# Antibody Fv against bacterial topoisomerase II: interface notes

The target is topoisomerase II from bacteria, in a sequence that may cover only one domain of the protein. Everything here, structures and outcomes alike, is computed; no assay stands behind any of it.

Target sequence: MARNQVIRFKLYLSYDQFLAVYQGIANTVNVRADDGRRIQFPASKIQRFLTKDGIQGYFEMELTPHNKFVAINRIA

Starting antibody Fv, heavy chain and light chain: VH: EVQLVQSGAEVKKPGASVKVSCKASGYTIKNFDTYWVRQAPGQGLEWIGEIDPLLNFENFNEKFKSRATLTVDTSTSTAYLELSSLRSEDTAVYYCARQAPDRYWGQGTLVTVSS VL: DIQMTQSPSSLSASVGDRVTITCKASQNIFPALAWFQQKPGKAPKGLIYSASSLESGVPSRFSGSGSGTDFTLTISSLQPEDFATYYCQQAWDDSLTFGQGTKVEIK

This is the structural model for those sequences.
């Protein structure tokens, strides 16, 4: 059976930087994962982690074997 | 079977340009980040730059930024590195590689710069 | 740029030896660290990604570990085909810096 993928990345955006991304035409965040690849996902997927200090942390995203979003959690 | 096949060895004079090709098979080149690394004789690996056609993203080692051009022709499934204003210290084997997941490397292209 | 410093620059070992190679980053990059093997005249080959995850087809005698700035590649029992040069590379930021390499030679 194919297993879900786990992708980890850092993201550090100030509050204003996140708003600019979230309100931009593409609404996407682009990051480099720990395995070296670049990934892109909707800013809405990480919005719940926004504080007055912006988005600050190390995250884990779970995808299906066919790259469908399952979950994202801050792990540090 | 994923495979990256590079163009043959080149001999160039200082000041010239070289364009190295990297033909991909077994996958859709547009969907992957392709990067370039070189290795001077007896030396370590030196990262040059990367191009991701899907994300419309390019990133260069500052050392090469003014002289290097990366392109991908999706119709021929071929990535290219062009390096201009060649110097003798650019003599190296140039490698293309597909970025994770599942890294694959081309066989390398020797570029020799001599007068 | 993030600097990656490998130790040792070279080592001599016998078949069956346990070999340990270290890589030190100039800043915290855990776990965004890869290891590559290169034999003379050949392209590099990926061994480890994300500090400790084995790439497909890599023998289980290879392992990676580390945290923060200090990373280790271990070969538990050196085989004849393992005499090569080994490189680390950080994947933390877009500079994607390689270490200078560690040559593993036959004793």
């Amino acid at each position: 059976m194919a297993r879900n993928q786990v992708i980890r990345f850092k993201l550090y955006l100030s509050y204003d930087q996140f708003l600019a991304v979230y309100q931009g035409i593409a609404n996407t965040v682009n990051v480099r994962a720990d395995d070296g690849r670049r990934i892109q996902f909707p800013a809405s997927k990480i919005q719940r982690f926004l504080t007055k200090d912006g988005i600050q942390g190390y995250f884990e995203m779970e995808l299906t074997p066919h790259n469908k979003f399952v979950a994202i959690n801050r792990i540090a | 079977e994923v495979q990256l096949v590079q163009s043959g060895a080149e001999v160039k004079k200082p000041g010239a340009s070289v364009k190295v090709s990297c033909k991909a098979s077994g996958y859709t080149i547009k969907n992957f980040d392709t990067y370039w690394v070189r290795q001077a004789p007896g030396q370590g690996l030196e990262w040059i730059g990367e191009i991701d056609p899907l994300l419309n993203f390019e990133n260069f080692n500052e050392k090469f930024k003014s002289r290097a051009t990366l392109t991908v022709d999706t119709s021929t499934s071929t990535a290219y590195l062009e390096l201009s204003s060649l110097r003798s210290e650019d003599t190296a084997v140039y490698y293309c590689a597909r970025q994770a997941p599942d890294r694959y490397w081309g066989q390398g292209t020797l570029v020799t710069v001599s007068s | 740029d993030i600097q990656m410093t490998q130790s040792p620059s070279s080592l001599s070992a016998s078949v069956g030896d346990r070999v340990t190679i270290t890589c030190k980053a100039s800043q915290n990059i855990f776990p965004a660290l890869a290891w590559f093997q290169q034999k003379p005249g050949k392209a590099p080959k990926g061994l480890i990604y994300s500090a400790s995850s084995l790439e497909s087809g890599v023998p289980s005698r290879f392992s990676g570990s580390g945290s923060g700035t200090d990373f280790t590649l271990t070969i538990s029992s050196l085989q004849p085909e393992d005499f090569a040069t080994y490189y680390c590379q950080q994947a933390w930021d877009d500079s994607l810096t390689f270490g200078q390499g560690t040559k593993v030679e036959i004793k």

Antibody residues are numbered straight along each chain, not by an antibody numbering scheme.

## The site

The target offers a mostly stranded surface rich in positive charge. Lys10, Arg32, Arg37 and Arg38 lie on strands, and a loop beside them carries two acids, Asp34 and Asp35. In the starting model, heavy-chain Glu50 and light-chain Asp94 form salt bridges with the target's arginines. Heavy-chain Leu55 and Phe57 lie against target Arg38. Heavy-chain Gln99 and Arg103 hydrogen-bond through their side chains to the target backbone at Gly36 and Asp35. Light-chain Pro31, Ala32 and Tyr49 cover the acidic loop, while light-chain Trp92 sits at Lys10.

Each variant below is compared with the incumbent, the best design at that point.

## Heavy-chain phenylalanine 57 to valine

Phe57 is in CDR-H2, where its ring rests on target Arg38. The mutation keeps the position hydrophobic but replaces the ring with a small branched side chain.

The valine 57 variant shows poorer predicted binding, so the starting design remains the incumbent. Val57 makes no steady contact with the target, and neighbouring heavy-chain Leu55 loses its packing on Arg38 as well. The likely reason is size: valine is too small to cover the arginine as phenylalanine does.

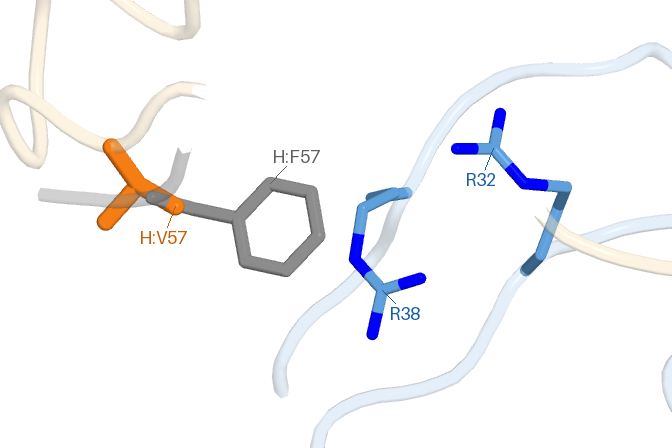
Close-up of heavy-chain phenylalanine 57 to valine, with the old side chain in gray, the new one in orange and target Arg32 and Arg38 in blue. The close-ups each come from a single predicted structure, whose polar contacts are dashed; the discussion ignores those that don't recur across predictions.

## Light-chain aspartate 94 to tyrosine and leucine 96 to tyrosine

Both residues are in CDR-L3. Asp94 forms salt bridges with target Arg32 and Arg38, and Leu96 packs on Arg32. The variant puts a tyrosine at each position.

What this pair produces, where the target is concerned, is much weaker predicted binding, and the incumbent stands. The model doesn't settle on a reliable placement for the variant, so no new contacts can be read from it. Losing the negative charge that faces two arginines probably contributes, though the two mutations were not tested apart.

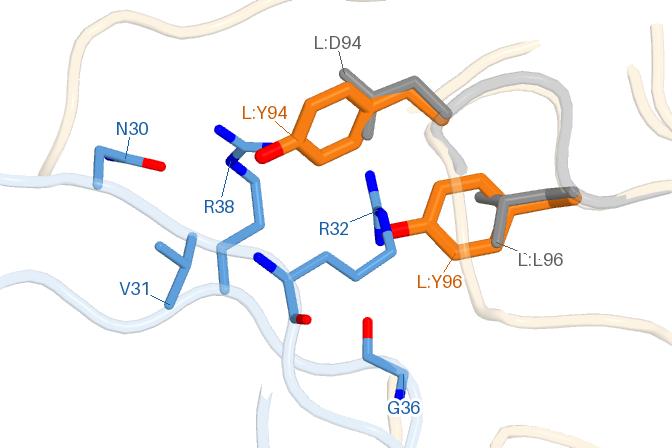
Close-up of light-chain aspartate 94 to tyrosine and leucine 96 to tyrosine, laid onto the earlier design's pose, with target Asn30, Val31, Arg32, Gly36 and Arg38.

## Heavy-chain alanine 100 to valine

Ala100 is in CDR-H3 and only grazes target Asp35 and Arg37. Valine adds a little hydrophobic bulk.

Once valine 100 is in place, the modelled interaction with the target is undermined, and the incumbent is kept. Yet Val100 packs on both Asp35 and Arg37, and light-chain Ser50 gains hydrogen bonds to Asp34. Against that, light-chain Pro31 loses its packing on Asp34. These contacts don't account for the result; the added bulk may cost something in fit that they don't show.

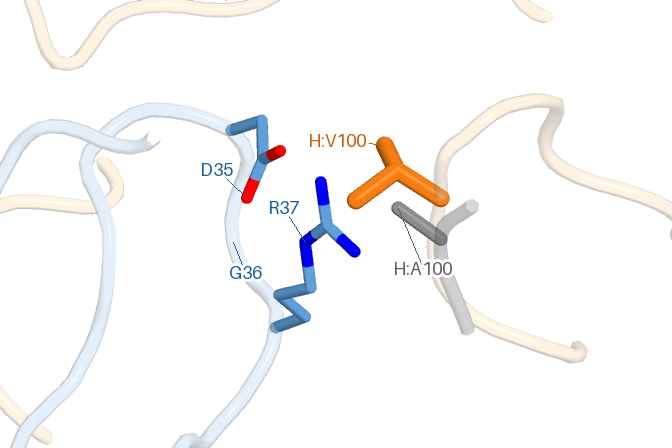
Close-up of heavy-chain alanine 100 to valine, with target Asp35, Gly36 and Arg37.

## Heavy-chain aspartate 52 to phenylalanine

Asp52 is in CDR-H2 and has no steady contact with the target, despite the arginines nearby. The mutation exchanges a small acid for a large aromatic side chain.

Quick pass on phenylalanine 52: it is predicted to help binding, and it is carried forward in the new incumbent. Phe52 now packs on target Arg38. An aromatic ring can lie against an arginine side chain, which probably makes this a more useful contact than an acid that was not engaged.

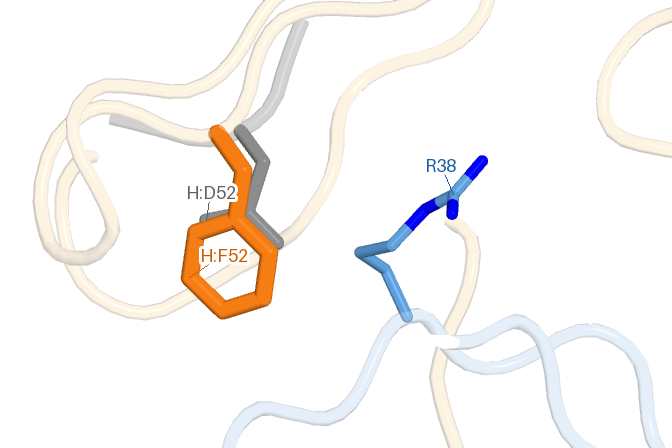
Close-up of heavy-chain aspartate 52 to phenylalanine, with target Arg38.

## Light-chain proline 31 to serine and tryptophan 92 to tyrosine

Pro31, in CDR-L1, packs on target Asp34. Trp92, in CDR-L3, packs on Lys10 and Tyr58. The variant makes the first position smaller and polar, and the second a smaller aromatic.

The double variant shows better predicted binding, and both mutations join the incumbent. Direct contact does not grow: Ser31 lightly brushes Asp34 and Tyr58, while Tyr92 keeps its packing on Lys10 but not on Tyr58. The contacts leave the gain unexplained, and neither mutation can be credited alone.

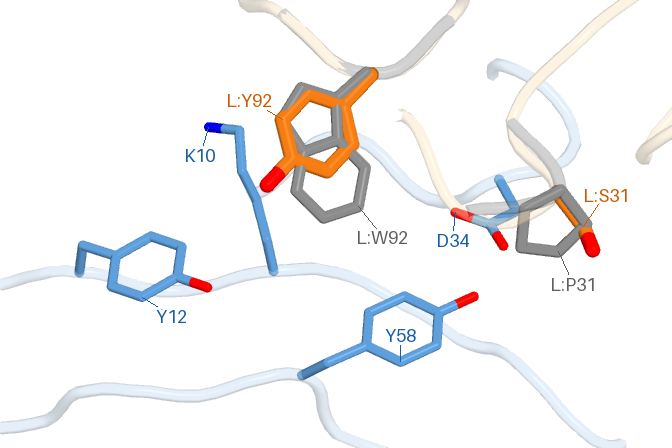
Close-up of light-chain tryptophan 92 to tyrosine and proline 31 to serine, with target Lys10, Tyr12, Asp34 and Tyr58.

## Heavy-chain aspartate 33 to asparagine

Asp33 is in CDR-H1, lightly touching target Arg32 and Arg38. Asparagine is almost the same size but carries no charge.

What asparagine 33 produces, where the target is concerned, is far weaker predicted binding, so the incumbent stays. Asn33 has no steady contact with the target. Since the shape barely changes, the missing negative charge beside two arginines is the likely cause.

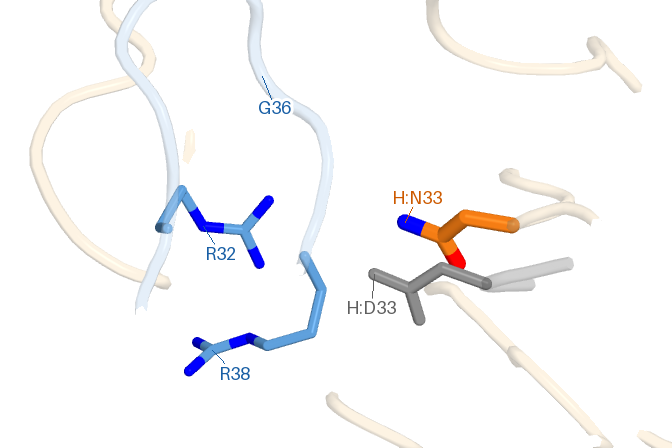
Close-up of heavy-chain aspartate 33 to asparagine, with target Arg32, Gly36 and Arg38.

## Heavy-chain leucine 55 to phenylalanine

Leu55, in CDR-H2, packs on target Arg38 and Gln40. Phenylalanine offers a larger, aromatic surface at the same place.

Once phenylalanine 55 is in place, the modelled interaction with the target is preserved much as in the incumbent, which is retained. Phe55 packs on Arg38 and Gln40 as before and adds Ile39. The extra contact brings no clear predicted benefit, perhaps because leucine already covers the important part of this patch.

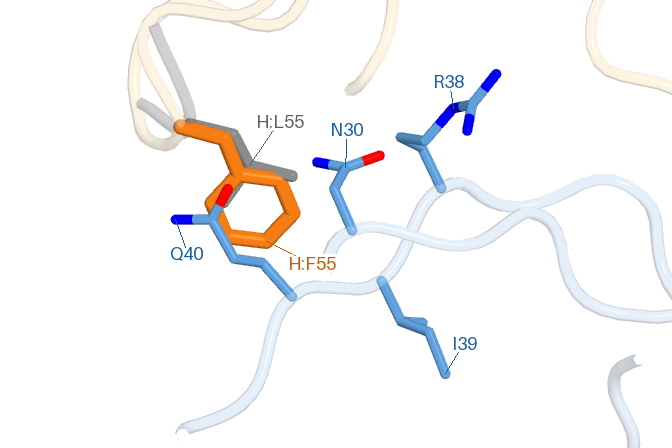
Close-up of heavy-chain leucine 55 to phenylalanine, with target Asn30, Arg38, Ile39 and Gln40.

## Heavy-chain glutamate 50 to aspartate

Glu50, in CDR-H2, forms salt bridges with target Arg32 and Arg38. Aspartate keeps the charge on a shorter side chain.

Quick pass on aspartate 50: it is predicted to hurt binding, and the incumbent does not change. Asp50 keeps the salt bridge with Arg32 but loses the one with Arg38. Heavy-chain Asp33 gains a salt bridge with Arg32, which does not appear to compensate. Reduced reach is the probable reason.

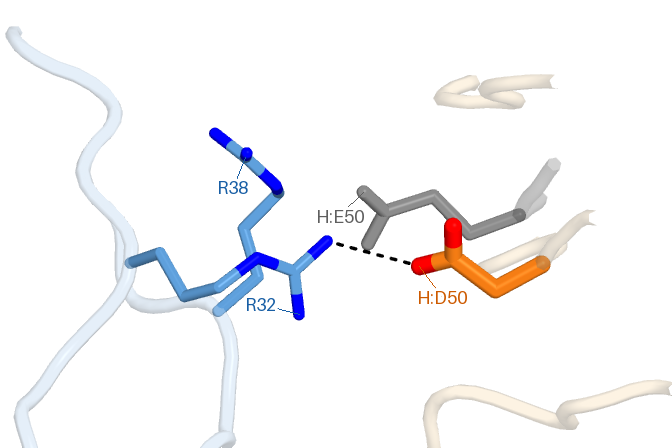
Close-up of heavy-chain glutamate 50 to aspartate, with target Arg32 and Arg38.

## Light-chain alanine 91 to lysine

Ala91 is in CDR-L3, in slight contact with target Arg32, Ala33, Asp34 and Gly36. Lysine is much longer and positively charged.

The lysine 91 variant shows much poorer predicted binding, leaving the incumbent as it was. Lys91 packs on Gly36, but the whole antibody shifts on the target, and heavy-chain Arg103 loses its hydrogen bond to the Asp35 backbone. A long side chain probably doesn't fit where alanine sits so close to the target.

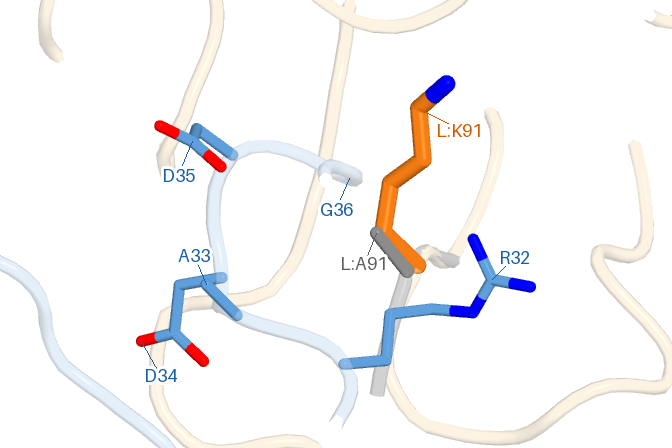
Close-up of light-chain alanine 91 to lysine, with target Arg32, Ala33, Asp34, Asp35 and Gly36.

## Heavy-chain aspartate 33 to tyrosine

This mutation returns to Asp33 in CDR-H1, beside target Arg32 and Arg38. Tyrosine removes the charge and adds a bulky aromatic ring.

What tyrosine 33 produces, where the target is concerned, is far weaker predicted binding, so aspartate stays in the incumbent. The model gives no dependable placement, and new contacts can't be described. Loss of the acid is again a plausible cause, with the added bulk a possible second one.

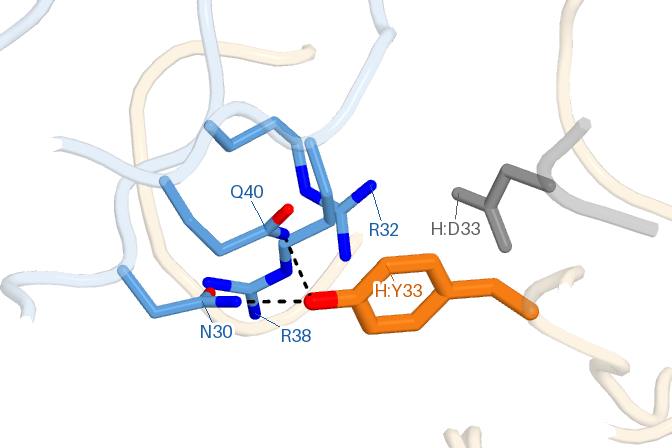
Close-up of heavy-chain aspartate 33 to tyrosine, with target Asn30, Arg32, Arg38 and Gln40.

## Light-chain phenylalanine 30 to tyrosine and glutamate 55 to glutamine

Phe30, in CDR-L1, packs on target Tyr58. Glu55, in CDR-L2, has no steady contact with the target. The variant adds a hydroxyl to the first and removes the charge from the second.

Once both mutations are made, the modelled interaction with the target is about the same as in the incumbent, and neither is adopted. Tyr30 still packs on Tyr58, and Gln55 remains out of contact. Keeping an aromatic ring at position 30 probably preserves what matters there.

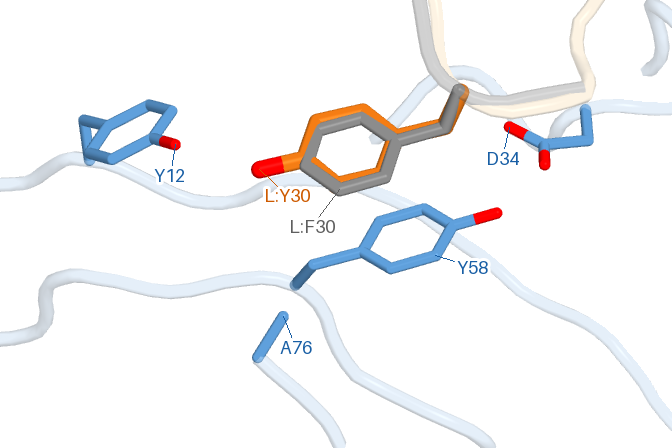
Close-up of light-chain phenylalanine 30 to tyrosine, with target Tyr12, Asp34, Tyr58 and Ala76.

## Heavy-chain proline 101 to leucine

Pro101, in CDR-H3, makes only marginal contact with target Arg37. Leucine is also hydrophobic, but longer and more flexible.

Quick pass on leucine 101: it is predicted to help binding, and it enters the incumbent. Leu101 packs on Asp35 and Arg37. Contacts also appear on the light chain: Phe30 packs on Ala76, Ser31 hydrogen-bonds to Asp34, and Tyr92 packs on Tyr58. The longer side chain probably covers the target better.

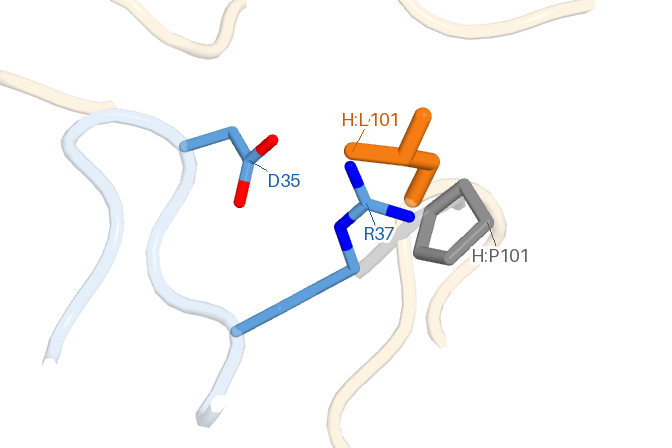
Close-up of heavy-chain proline 101 to leucine, with target Asp35 and Arg37.

## Heavy-chain phenylalanine 57 to serine and light-chain serine 50 to aspartate

Phe57, in CDR-H2, packs on target Arg38. Ser50, in CDR-L2, hydrogen-bonds to the Asp35 backbone. The variant places a small polar residue at the first position and an acid at the second.

The double variant shows much poorer predicted binding, and the incumbent holds. Neither new side chain can be placed with confidence. Serine is too small to replace the ring over Arg38, and an acid near Asp34 and Asp35 invites repulsion; either or both may contribute.

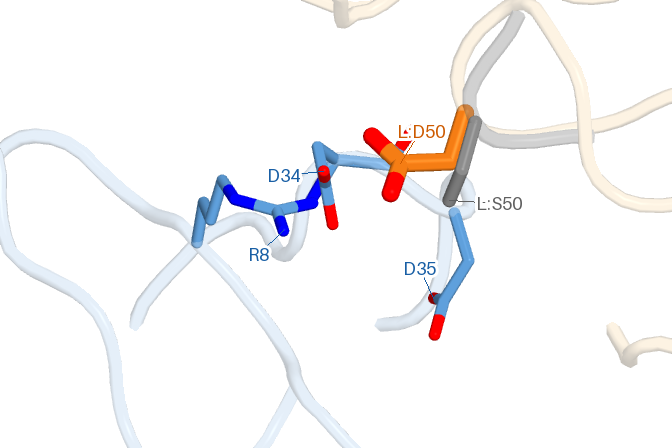
Close-up of light-chain serine 50 to aspartate, laid onto the earlier design's pose, with target Arg8, Asp34 and Asp35.

## Heavy-chain aspartate 33 to serine and leucine 55 to isoleucine

In the incumbent, Asp33 forms a salt bridge with target Arg32, and Leu55 packs on Arg38 and Gln40. The variant removes the charge at 33 and changes only the branching at 55.

What this pair produces, where the target is concerned, is weaker predicted binding, so both original residues stay. Ser33 has no steady contact, while Ile55 keeps its neighbours and adds Asn30. Heavy-chain Gln99 loses its contacts with Gly36, and Leu101 moves from Arg37 to Gly36. The lost salt bridge is the likelier cause, but the pair doesn't prove it.

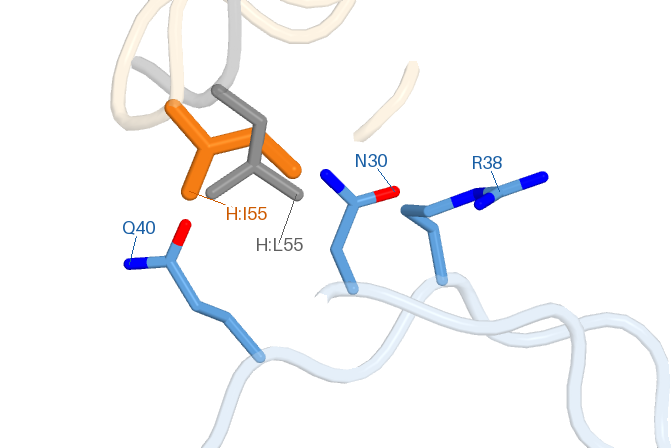
Close-up of heavy-chain leucine 55 to isoleucine, with target Asn30, Arg38 and Gln40.

## Light-chain isoleucine 29 to arginine and tyrosine 92 to leucine

Ile29, in CDR-L1, just reaches target Tyr58. Tyr92, in CDR-L3, packs on Lys10 and Tyr58. The variant introduces a positive charge at 29 and removes the ring at 92.

Once both mutations are made, the modelled interaction with the target is badly undermined, and the incumbent is unchanged. Arg29 lies close to Lys10, a like charge, and Leu92 keeps Lys10 but loses Tyr58. Heavy-chain Asp33 gains a salt bridge with Arg38, but Gln99 and Arg103 lose their hydrogen bonds to the target backbone. Charge repulsion and the missing ring are both plausible causes.

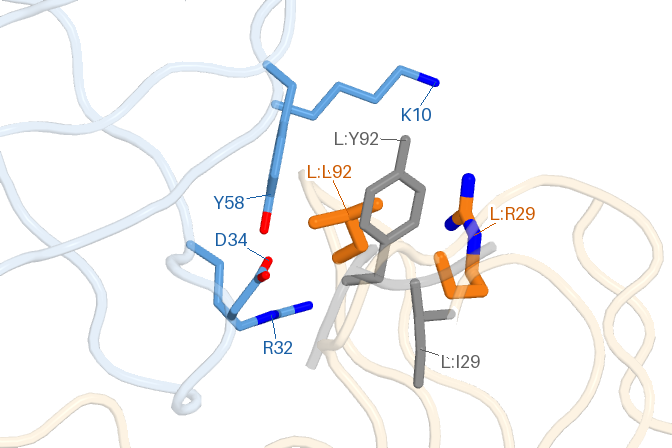
Close-up of light-chain tyrosine 92 to leucine and isoleucine 29 to arginine, with target Lys10, Arg32, Asp34 and Tyr58.

## Light-chain tyrosine 49 to arginine and alanine 91 to glutamate

Tyr49, a framework residue, packs on target Asp35. Ala91, in CDR-L3, lightly touches Arg32, Ala33, Asp34 and Gly36. The variant puts a long charged side chain at each position.

Quick pass on the pair: it is predicted to hurt binding badly, and neither mutation is kept. Arg49 packs on Asp35 and hydrogen-bonds to its backbone, but Glu91 only grazes Arg32 and the antibody shifts. Heavy-chain Gln99 and Arg103 lose their backbone hydrogen bonds, despite a new salt bridge from Asp33 to Arg38. Bulk at 91 is a likely contributor, as with lysine there, though the pair leaves the share of each mutation open.

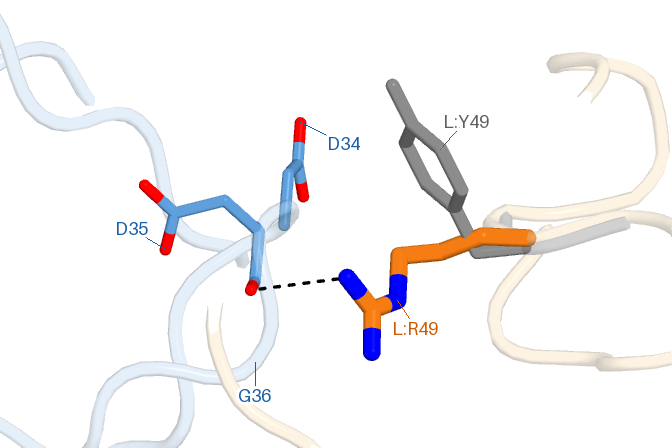
Close-up of light-chain tyrosine 49 to arginine, with the old binder laid onto the new pose and target Asp34, Asp35 and Gly36.

## The final design

The last incumbent is the best design overall, predicted to bind far better than the start. It carries heavy-chain aspartate 52 to phenylalanine and proline 101 to leucine, with light-chain proline 31 to serine and tryptophan 92 to tyrosine.

Final antibody Fv, heavy chain and light chain: VH: EVQLVQSGAEVKKPGASVKVSCKASGYTIKNFDTYWVRQAPGQGLEWIGEIFPLLNFENFNEKFKSRATLTVDTSTSTAYLELSSLRSEDTAVYYCARQALDRYWGQGTLVTVSS VL: DIQMTQSPSSLSASVGDRVTITCKASQNIFSALAWFQQKPGKAPKGLIYSASSLESGVPSRFSGSGSGTDFTLTISSLQPEDFATYYCQQAYDDSLTFGQGTKVEIK

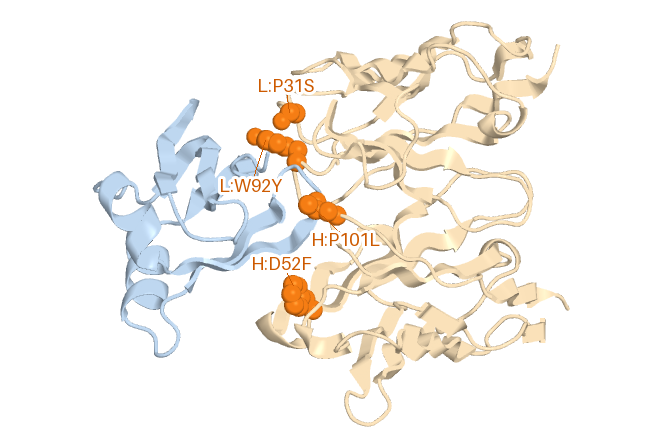
The whole final complex, with the target in pale blue, the binder in pale orange and the side chains that differ from the start as orange spheres.

## What this target wants from a binder

The predictions favor acids facing the target's arginines. Heavy-chain 33 should stay aspartate: every replacement tried is predicted to be worse, although serine was tested only in a pair. Heavy-chain 50 favors glutamate over the shorter aspartate. Light-chain Asp94 probably plays a similar part, but it was changed only together with Leu96.

Around target Arg38, the predictions favor broad hydrophobic cover: phenylalanine at heavy-chain 52 and 57, and leucine or phenylalanine at 55. Leucine at heavy-chain 101 suits Asp35 and Arg37, while alanine at 100 is preferred to valine.

On the light chain, an aromatic residue at 30 seems sufficient. Serine 31 and tyrosine 92 are favored as a pair, and their separate merits are unknown. Small alanine at 91 looks important, since both long charged replacements accompany large predicted losses. Side-chain hydrogen bonds from heavy-chain Gln99 and Arg103 to the target backbone are worth protecting, although neither residue was itself mutated.

The patterns to avoid are uncharged residues at heavy-chain 33, small ones at 57 and bulk at light-chain 91. More tentatively, because each was tested only in a pair, the same goes for added positive charge near Lys10 and added negative charge near Asp34 and Asp35.